Substitutions in an antibody Fv against the LytR LytTR domain

The target is the HTH LytTR-type domain of sensory transduction protein LytR from Staphylococcus saprophyticus subsp. saprophyticus.

Target sequence: LPIEVNERIHIINLDDIIAVSVNNGITTINTTLDDFETSEPLSHYEKKIETQNFMRIHRATLINKSHIQTIEHWFNYTYQLTMTNQLRFQVSRSYMKTFKQMMGL

Starting Fv, with heavy chain (HC) and light chain (LC) each numbered sequentially: VH: EVQLVQSGAEVKKPGSSVKVSCKASGGTLRNYFVSWVRQAPGQGLEWMGGIVPIYGTTNYAQKFQGRVTITADESTSTAYMELSSLRSEDTAVYYCARFPLKPEGSGSDSWGQGTLVTVSS VL: NFMLTQPHSVSESPGKTVTISCTRSSGGDFELIVYWYQQRPGSAPTTVIYRNDERPSGVPDRFSGSIDSSSNSASLTISGLKTEDEADYYCQSFDDDPFYMVFGGGTKLTVL

Here is the predicted structure of the unmutated complex.
């Protein structure tokens, strides 16, 4: 996955990508080595990462299933995910059904 | 038994701003959804927005987007709501509330006592 | 996205049972989860039911909550009605973004 930050293009292996999330117009790509902040929308990366190992869990969050460490019951009948880098993400209500199906829950 | 203690009543002029505080005593705000709700005289409850301090994220009702800023200070266990460009229709009692993020063993939500903000010329 | 509709007022005699409804409009395609608040004049809201049917410590067991998925609604039931139960009651739920709150318009309970 090419990731451009400060006029540098970083080439990151898909297996090293943990999550892609957007907050206040800033896209963060969490990897096993570094985190990257870009201005590209989530859909830009979602299109480039066309594999079965990634799933959208929130309108603003795409995660790599291979990096899910634990799944906990969470606020308002949702799940909270803890990733292998200890970052946490919440599955939104509308994504719960699809998430459960994909994870065999 | 947490107590959410809010700052005192304020009288403001139209066009000014107000910043209301909400301090958790006997507890924390970090692992909670902290919500701000207002109630104009004789009216129902109206959600304004909230913050999840452990994530550092905010969420605002569309009506208040651009006028409201919600923050939290972990060191003092205090959340803040600032409303700018005040109008007479912003006269209301402003409440904070905290909701546990974990469903089991966490108990119920808690509410502050309310802060009256009066906007008059 | 959705609205919560409550009756404007309900009334009942002491010792009787009253039920207050809360109906979600179309546009919610996920499980309905409701909180109920009691508000006496001049006071902050206090929670009497959270997460559909759970009571906070100190709330009498004559307060109960339920969900009817087929009608997309929730109910607050107060049995053994007392004069101190006279208050405004609000239902509240969360939207798809679980940190986006939606309130009902409130119901005035009169105990005659």
């Amino acid at each position: 996955l090419p990731i451009e930050v400060n006029e540098r293009i970083h080439i990151i292996n898909l297996d090293d990508i943990i999550a892609v999330s957007v907050n206040n117009g800033i896209t963060t790509i969490n990897t096993t080595l570094d985190d990257f902040e870009t201005s590209e929308p989530l859909s830009h990366y979602e299109k480039k990462i066309e594999t079965q190992n990634f799933m959208r869990i929130h309108r603003a969050t795409l995660i790599n299933k291979s990096h899910i460490q634990t799944i906990e019951h969470w606020f308002n009948y949702t799940y909270q995910l803890t990733m292998t880098n200890q970052l946490r993400f919440q599955v939104s209500r509308s994504y719960m059904k699809t998430f459960k199906q994909m994870m065999g829950l | 038994e947490v107590q959410l203690v809010q700052s005192g009543a304020e009288v403001k002029k139209p066009g000014s701003s107000v910043k209301v505080s909400c301090k958790a005593s006997g507890g924390t705000l970090r692992n909670y959804f902290v919500s701000w709700v207002r109630q104009a005289p004789g009216q129902g409850l109206e959600w304004m927005g909230g913050i999840v301090p452990i994530y550092g994220t905010t969420n605002y009702a569309q009506k208040f987007q651009g006028r409201v800023t919600i923050t939290a200070d972990e060191s003092t266990s205090t959340a803040y709501m600032e409303l700018s460009s005040l109008r007479s229709e912003d006269t209301a009692v402003y409440y904070c509330a905290r909701f546990p993020l974990k469903p089991e063993g966490s108990g119920s939500d808690s509410w502050g006592q309310g802060t009256l903000v009066t906007v008059s010329s | 996205n959705f609205m919560l509709t409550q009756p404007h007022s309900v009334s009942e005699s002491p010792g009787k049972t009253v039920t207050i409804s809360c109906t979600r409009s179309s546009g919610g395609d996920f499980e309905l989860i409701v909180y109920w608040y009691q508000q006496r004049p001049g006071s902050a809201p206090t929670t009497v039911i959270y997460r559909n049917d759970e009571r906070p410590s100190g709330v009498p067991d004559r307060f109960s909550g339920s969900i009817d998925s087929s009608s997309n609604s929730a109910s607050l039931t107060i049995s053994g009605l007392k004069t101190e139960d006279e208050a405004d009651y609000y239902c509240q739920s969360f939207d798809d973004d679980p940190f986006y709150m939606v309130f009902g318009g409130g119901t005035k309970l009169t105990v005659l």

All structures and binding effects described here come from computation rather than measurement.

Trial 1 combines HC Y55L with LC R51N. In the starting design, the initial reference, HC Y55 grazes target W74 and Q80, and LC R51 grazes target Y77. The substituted binder is predicted to bind more avidly and becomes the reference. HC L55 rests against target E72 and W74 and hydrogen-bonds through its backbone to R88, while LC N51 packs and hydrogen-bonds with target Y77. Nearby, HC T57 gains hydrogen bonds to target Q80 and R88. Smaller side chains may let the loops settle closer, though this trial cannot divide the credit.

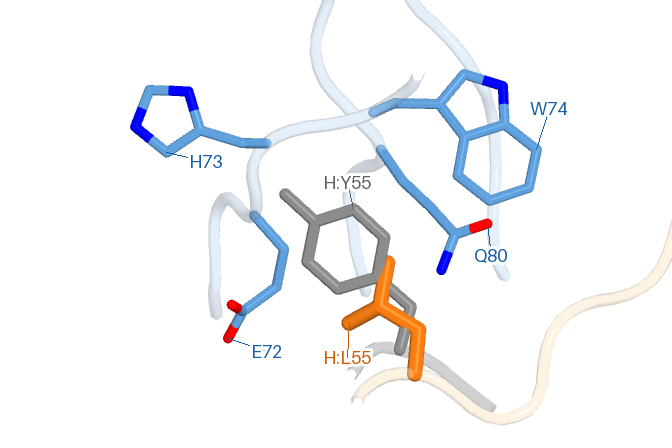
HC Y55L near target E72, H73, W74 and Q80, with the old side chain gray, the new one orange and target residues blue. The close-ups each come from a single predicted structure, whose polar contacts are dashed; the description keeps to bonds found in a majority of the models.

Trial 2 pairs HC K102R with LC F94V. The lysine lies against target H73, and the phenylalanine against target F75 and N76. The computed outcome is strongly negative for binding, and the reference stands. No reliable pose emerges, so new contacts cannot be read. Valine may be too small to cover target F75, but either substitution could be responsible.

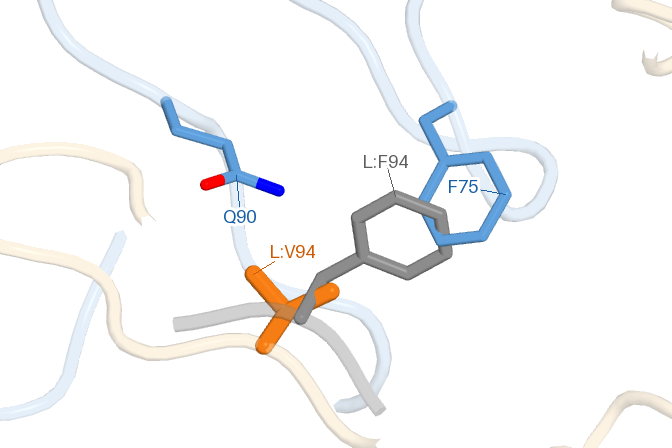
LC F94V with target F75 and Q90.

Trial 3 makes the reversion LC N51R, replacing the asparagine that packs and hydrogen-bonds with target Y77. With it applied, predicted binding is probably reduced, so asparagine stays. Arginine still contacts Y77 but lacks the hydrogen bond, and the pose shifts, drawing HC L55 off target E72 and W74 while HC K102 gains a salt bridge to E72. A short, neutral amide may fit here more easily than a long cation.

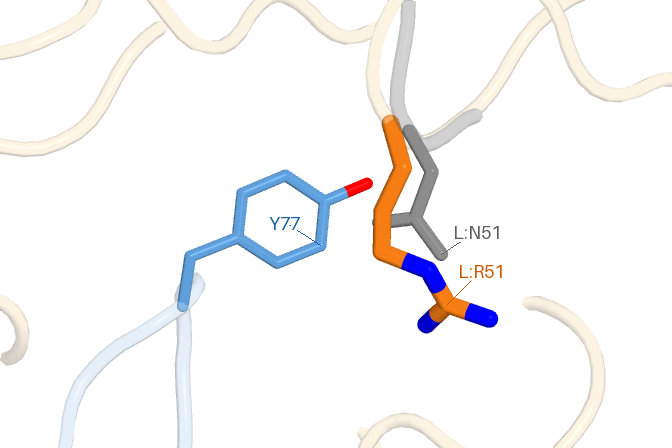
LC N51R beside target Y77.

Trial 4 tests HC K102L, at the lysine resting on target H73. This binder is expected to bind less avidly than the reference and is set aside. Its pose is too uncertain to interpret. Leucine removes both charge and reach, which may matter close to the acidic target E72.

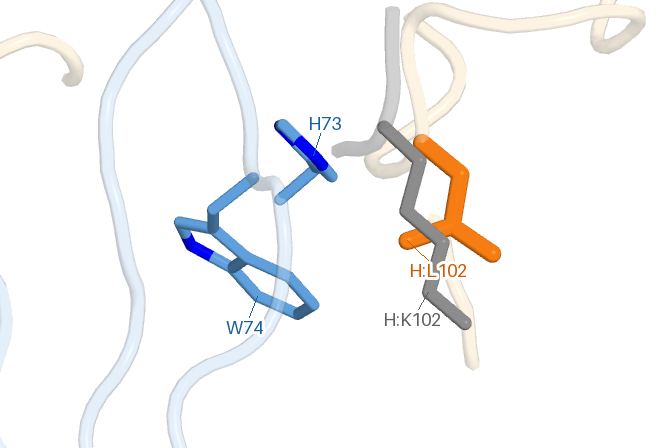
HC K102L with target H73 and W74.

Trial 5 introduces LC F99L, where the phenylalanine contacts target W74, F75 and Q90. The computed effect on binding is negative, and phenylalanine is retained. Leucine holds on to F75 alone, and the heavy chain loses hydrogen bonds from HC L55 to target R88 and from HC T57 to target Q80. The broad ring seems to span a patch that leucine cannot fill.

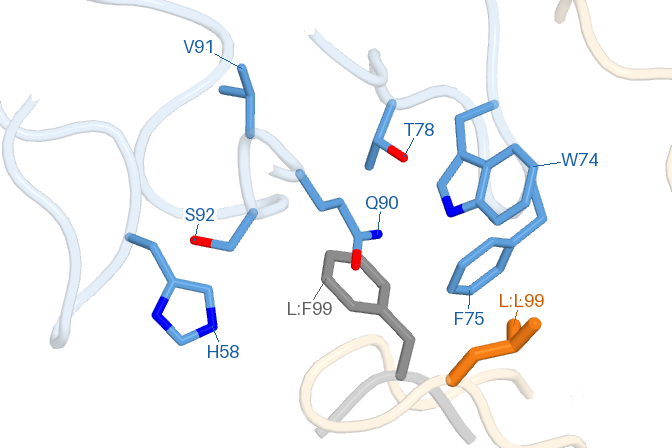
LC F99L among target H58, W74, F75, T78, Q90, V91 and S92.

Trial 6 combines LC F30Y with LC D95G. The phenylalanine lies against target R93 and S94, and the aspartate only brushes target F75. With both applied, modelled binding is enhanced, and both enter the reference. LC Y30 keeps the same partners, while the LC G95 backbone hydrogen-bonds to target R93. The pose shifts, giving HC L101 a backbone hydrogen bond with target F75 and HC K102 a salt bridge to target E72. Glycine may free the loop to turn its backbone toward R93, although its contribution is not isolated.

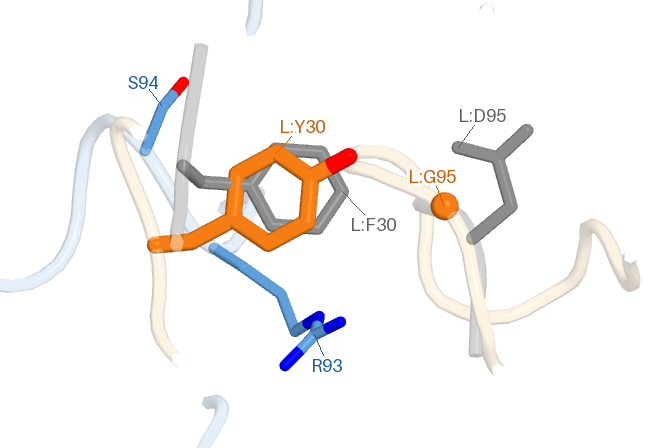
LC F30Y and LC D95G with target R93 and S94.

Trial 7 makes HC F99Y and HC P103E. The phenylalanine skims target F75, and the proline sits against target H73. This binder is predicted to bind about as avidly as the reference, and neither substitution is kept. HC Y99 packs against F75, but HC L101 and LC P98 stop doing so, and HC E103 only grazes target H73 and Y77. Gains and losses may roughly cancel.

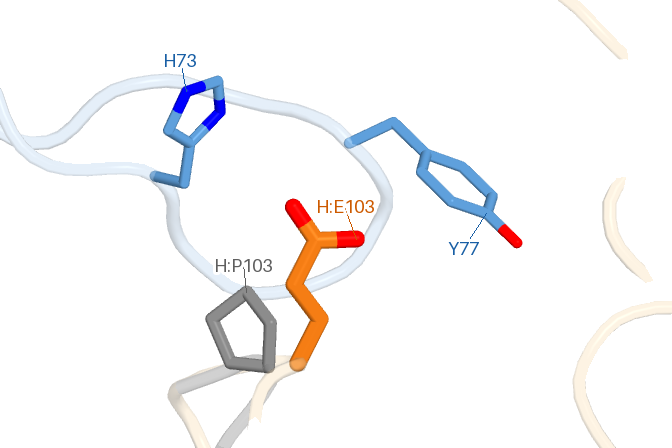
HC P103E with target H73 and Y77.

Trial 8 repeats HC F99Y, at the edge of target F75, alongside LC M101R, where the methionine has no stable target contact. The calculation comes out negative for binding, leaving the reference unchanged. Neither new residue engages the target consistently, and packing is lost between LC Y30 and target S94 and between LC F94 and target F75. Arginine might disturb the binder's own loop packing, but direct contacts do not explain the result.

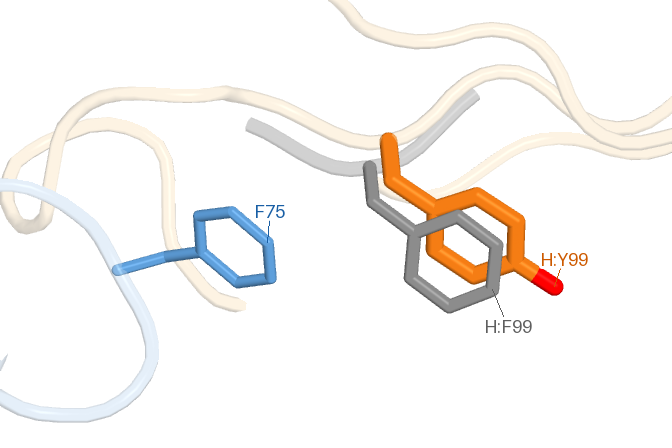
HC F99Y with target F75.

Trial 9 joins HC P53L to HC P103E. HC P53 makes no lasting target contact, whereas HC P103 rests on target H73. With these applied, predicted binding is reduced, and both prolines stay. The leucine remains out of contact, the glutamate scarcely reaches H73, and HC L55 loses its packing against target W74 and R88. HC P53 may help shape that loop, though it is not tested alone.

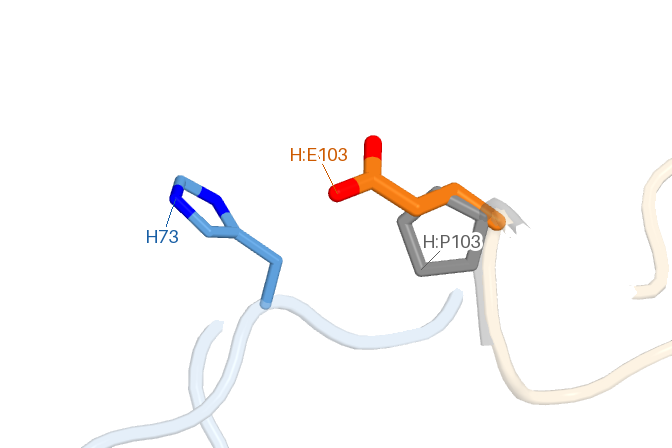
HC P103E beside target H73.

Trial 10 tests HC K102R by itself, at a lysine now salt-bridged to target E72. The binder is expected to bind about as avidly as the reference, which keeps its lysine. Arginine preserves the salt bridge but also approaches the like-charged target R88. Either cation appears acceptable. This casts suspicion on LC F94V in trial 2, although the reference has since changed.

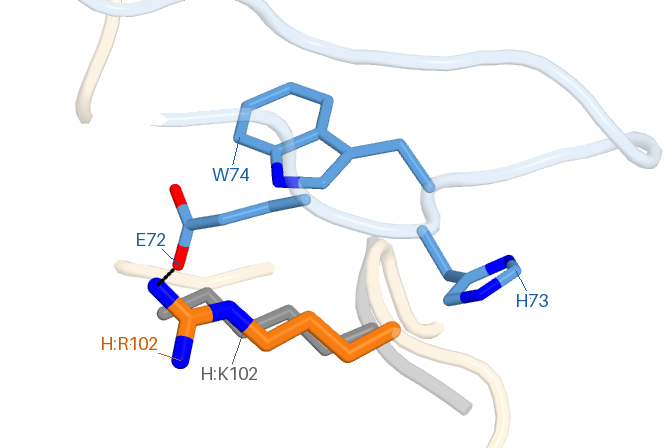
HC K102R with target E72, H73 and W74.

Trial 11 makes HC L55Q, where leucine lies against target W74 and R88. The computed outcome is positive for binding, and glutamine is carried forward. It hydrogen-bonds to target Q80 and Q90. An amide can both donate and accept hydrogen bonds, which plausibly suits these target glutamines better than a nonpolar side chain does.

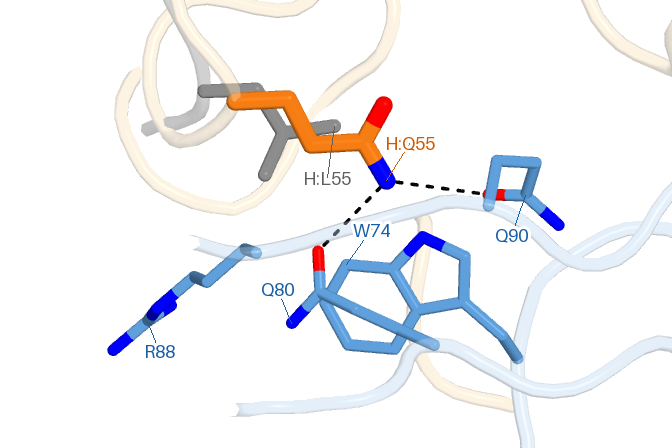
HC L55Q among target W74, Q80, R88 and Q90.

Trial 12 introduces LC Y35E, at a tyrosine in marginal contact with target F75. With it applied, modelled binding is reduced, so tyrosine remains. Glutamate finds no steady partner on the target, and HC Q55 loses its hydrogen bond to target Q90. The effect may be indirect, with the ring supporting neighbouring loops in a way a carboxylate cannot.

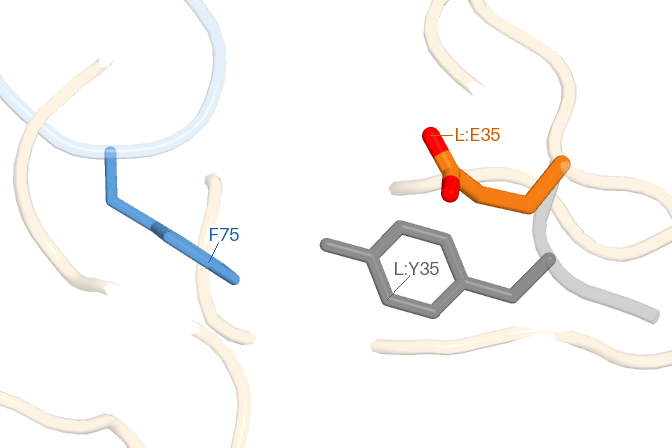
LC Y35E with target F75.

Trial 13 makes LC Y100I, at a residue without stable target contact. The binder is predicted to bind slightly more avidly and becomes the reference. Isoleucine does not engage the target either, so the contacts leave this small gain unexplained.

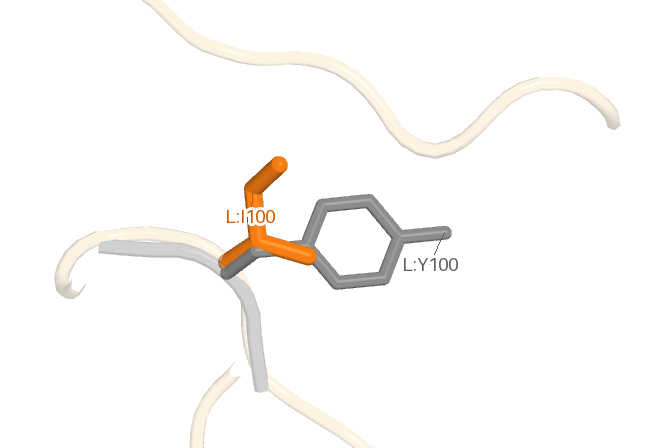
LC Y100I, with no target residue near enough to draw.

Trial 14 restores the starting residue with HC Q55Y, replacing the glutamine hydrogen-bonded to target Q80 and Q90. The computed effect on binding is negative, and glutamine stays. Tyrosine packs against target W74, Q80 and R88 and still hydrogen-bonds to Q80, but the bond to Q90 is gone and HC I54 loses its packing against W74 and R88. The ring may crowd out its neighbour while matching the polar site less well.

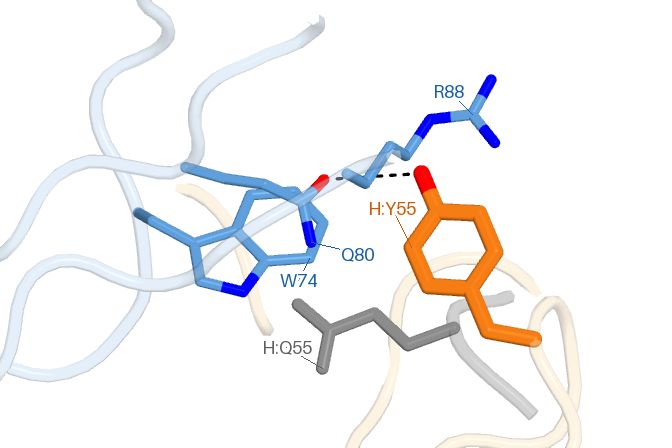
HC Q55Y with target W74, Q80 and R88.

The best design overall is the reference from trial 13, carrying HC Y55Q and LC F30Y, R51N, D95G and Y100I. It is predicted to bind far better than the start, with moderate confidence in the modelled interface.

Final Fv: VH: EVQLVQSGAEVKKPGSSVKVSCKASGGTLRNYFVSWVRQAPGQGLEWMGGIVPIQGTTNYAQKFQGRVTITADESTSTAYMELSSLRSEDTAVYYCARFPLKPEGSGSDSWGQGTLVTVSS VL: NFMLTQPHSVSESPGKTVTISCTRSSGGDYELIVYWYQQRPGSAPTTVIYNNDERPSGVPDRFSGSIDSSSNSASLTISGLKTEDEADYYCQSFGDDPFIMVFGGGTKLTVL

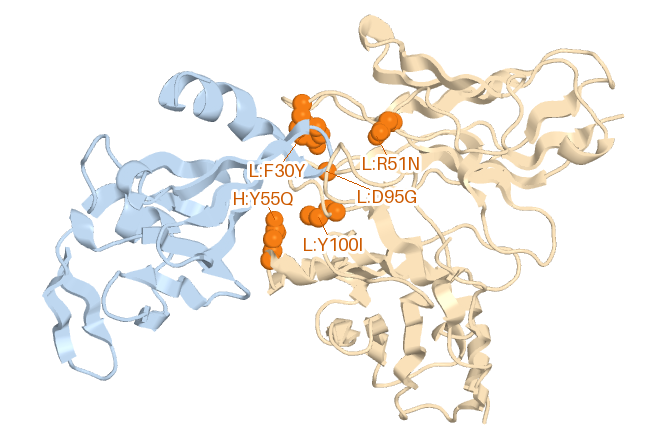
The final complex, with the target pale blue, the binder pale orange and side chains that differ from the start as orange spheres.

The predictions favor a binder that surrounds target W74 and F75 with aromatic and other nonpolar side chains, here HC F33, I54, F99, L101 and P103 together with LC F94 and F99. The case for a ring is clearest at LC 99 and suggestive at LC 94. Beside this patch, they favor glutamine at HC 55, reaching target Q80 and Q90, over leucine or tyrosine. Target R93 and S94 are met by an aromatic residue at LC 30 and by hydrogen bonds from LC D96 and the backbone around LC G95. A long cation is preferred at HC 102, and asparagine probably at LC 51, although their respective bonds to target E72 and Y77 are absent from the final model.

The predictions argue against shrinking the light-chain rings around target F75, placing leucine at HC 102 or placing glutamate at LC 35. HC P53L and LC M101R, each tried only in a pair, also merit caution, since residues that scarcely meet the target may still position those that do.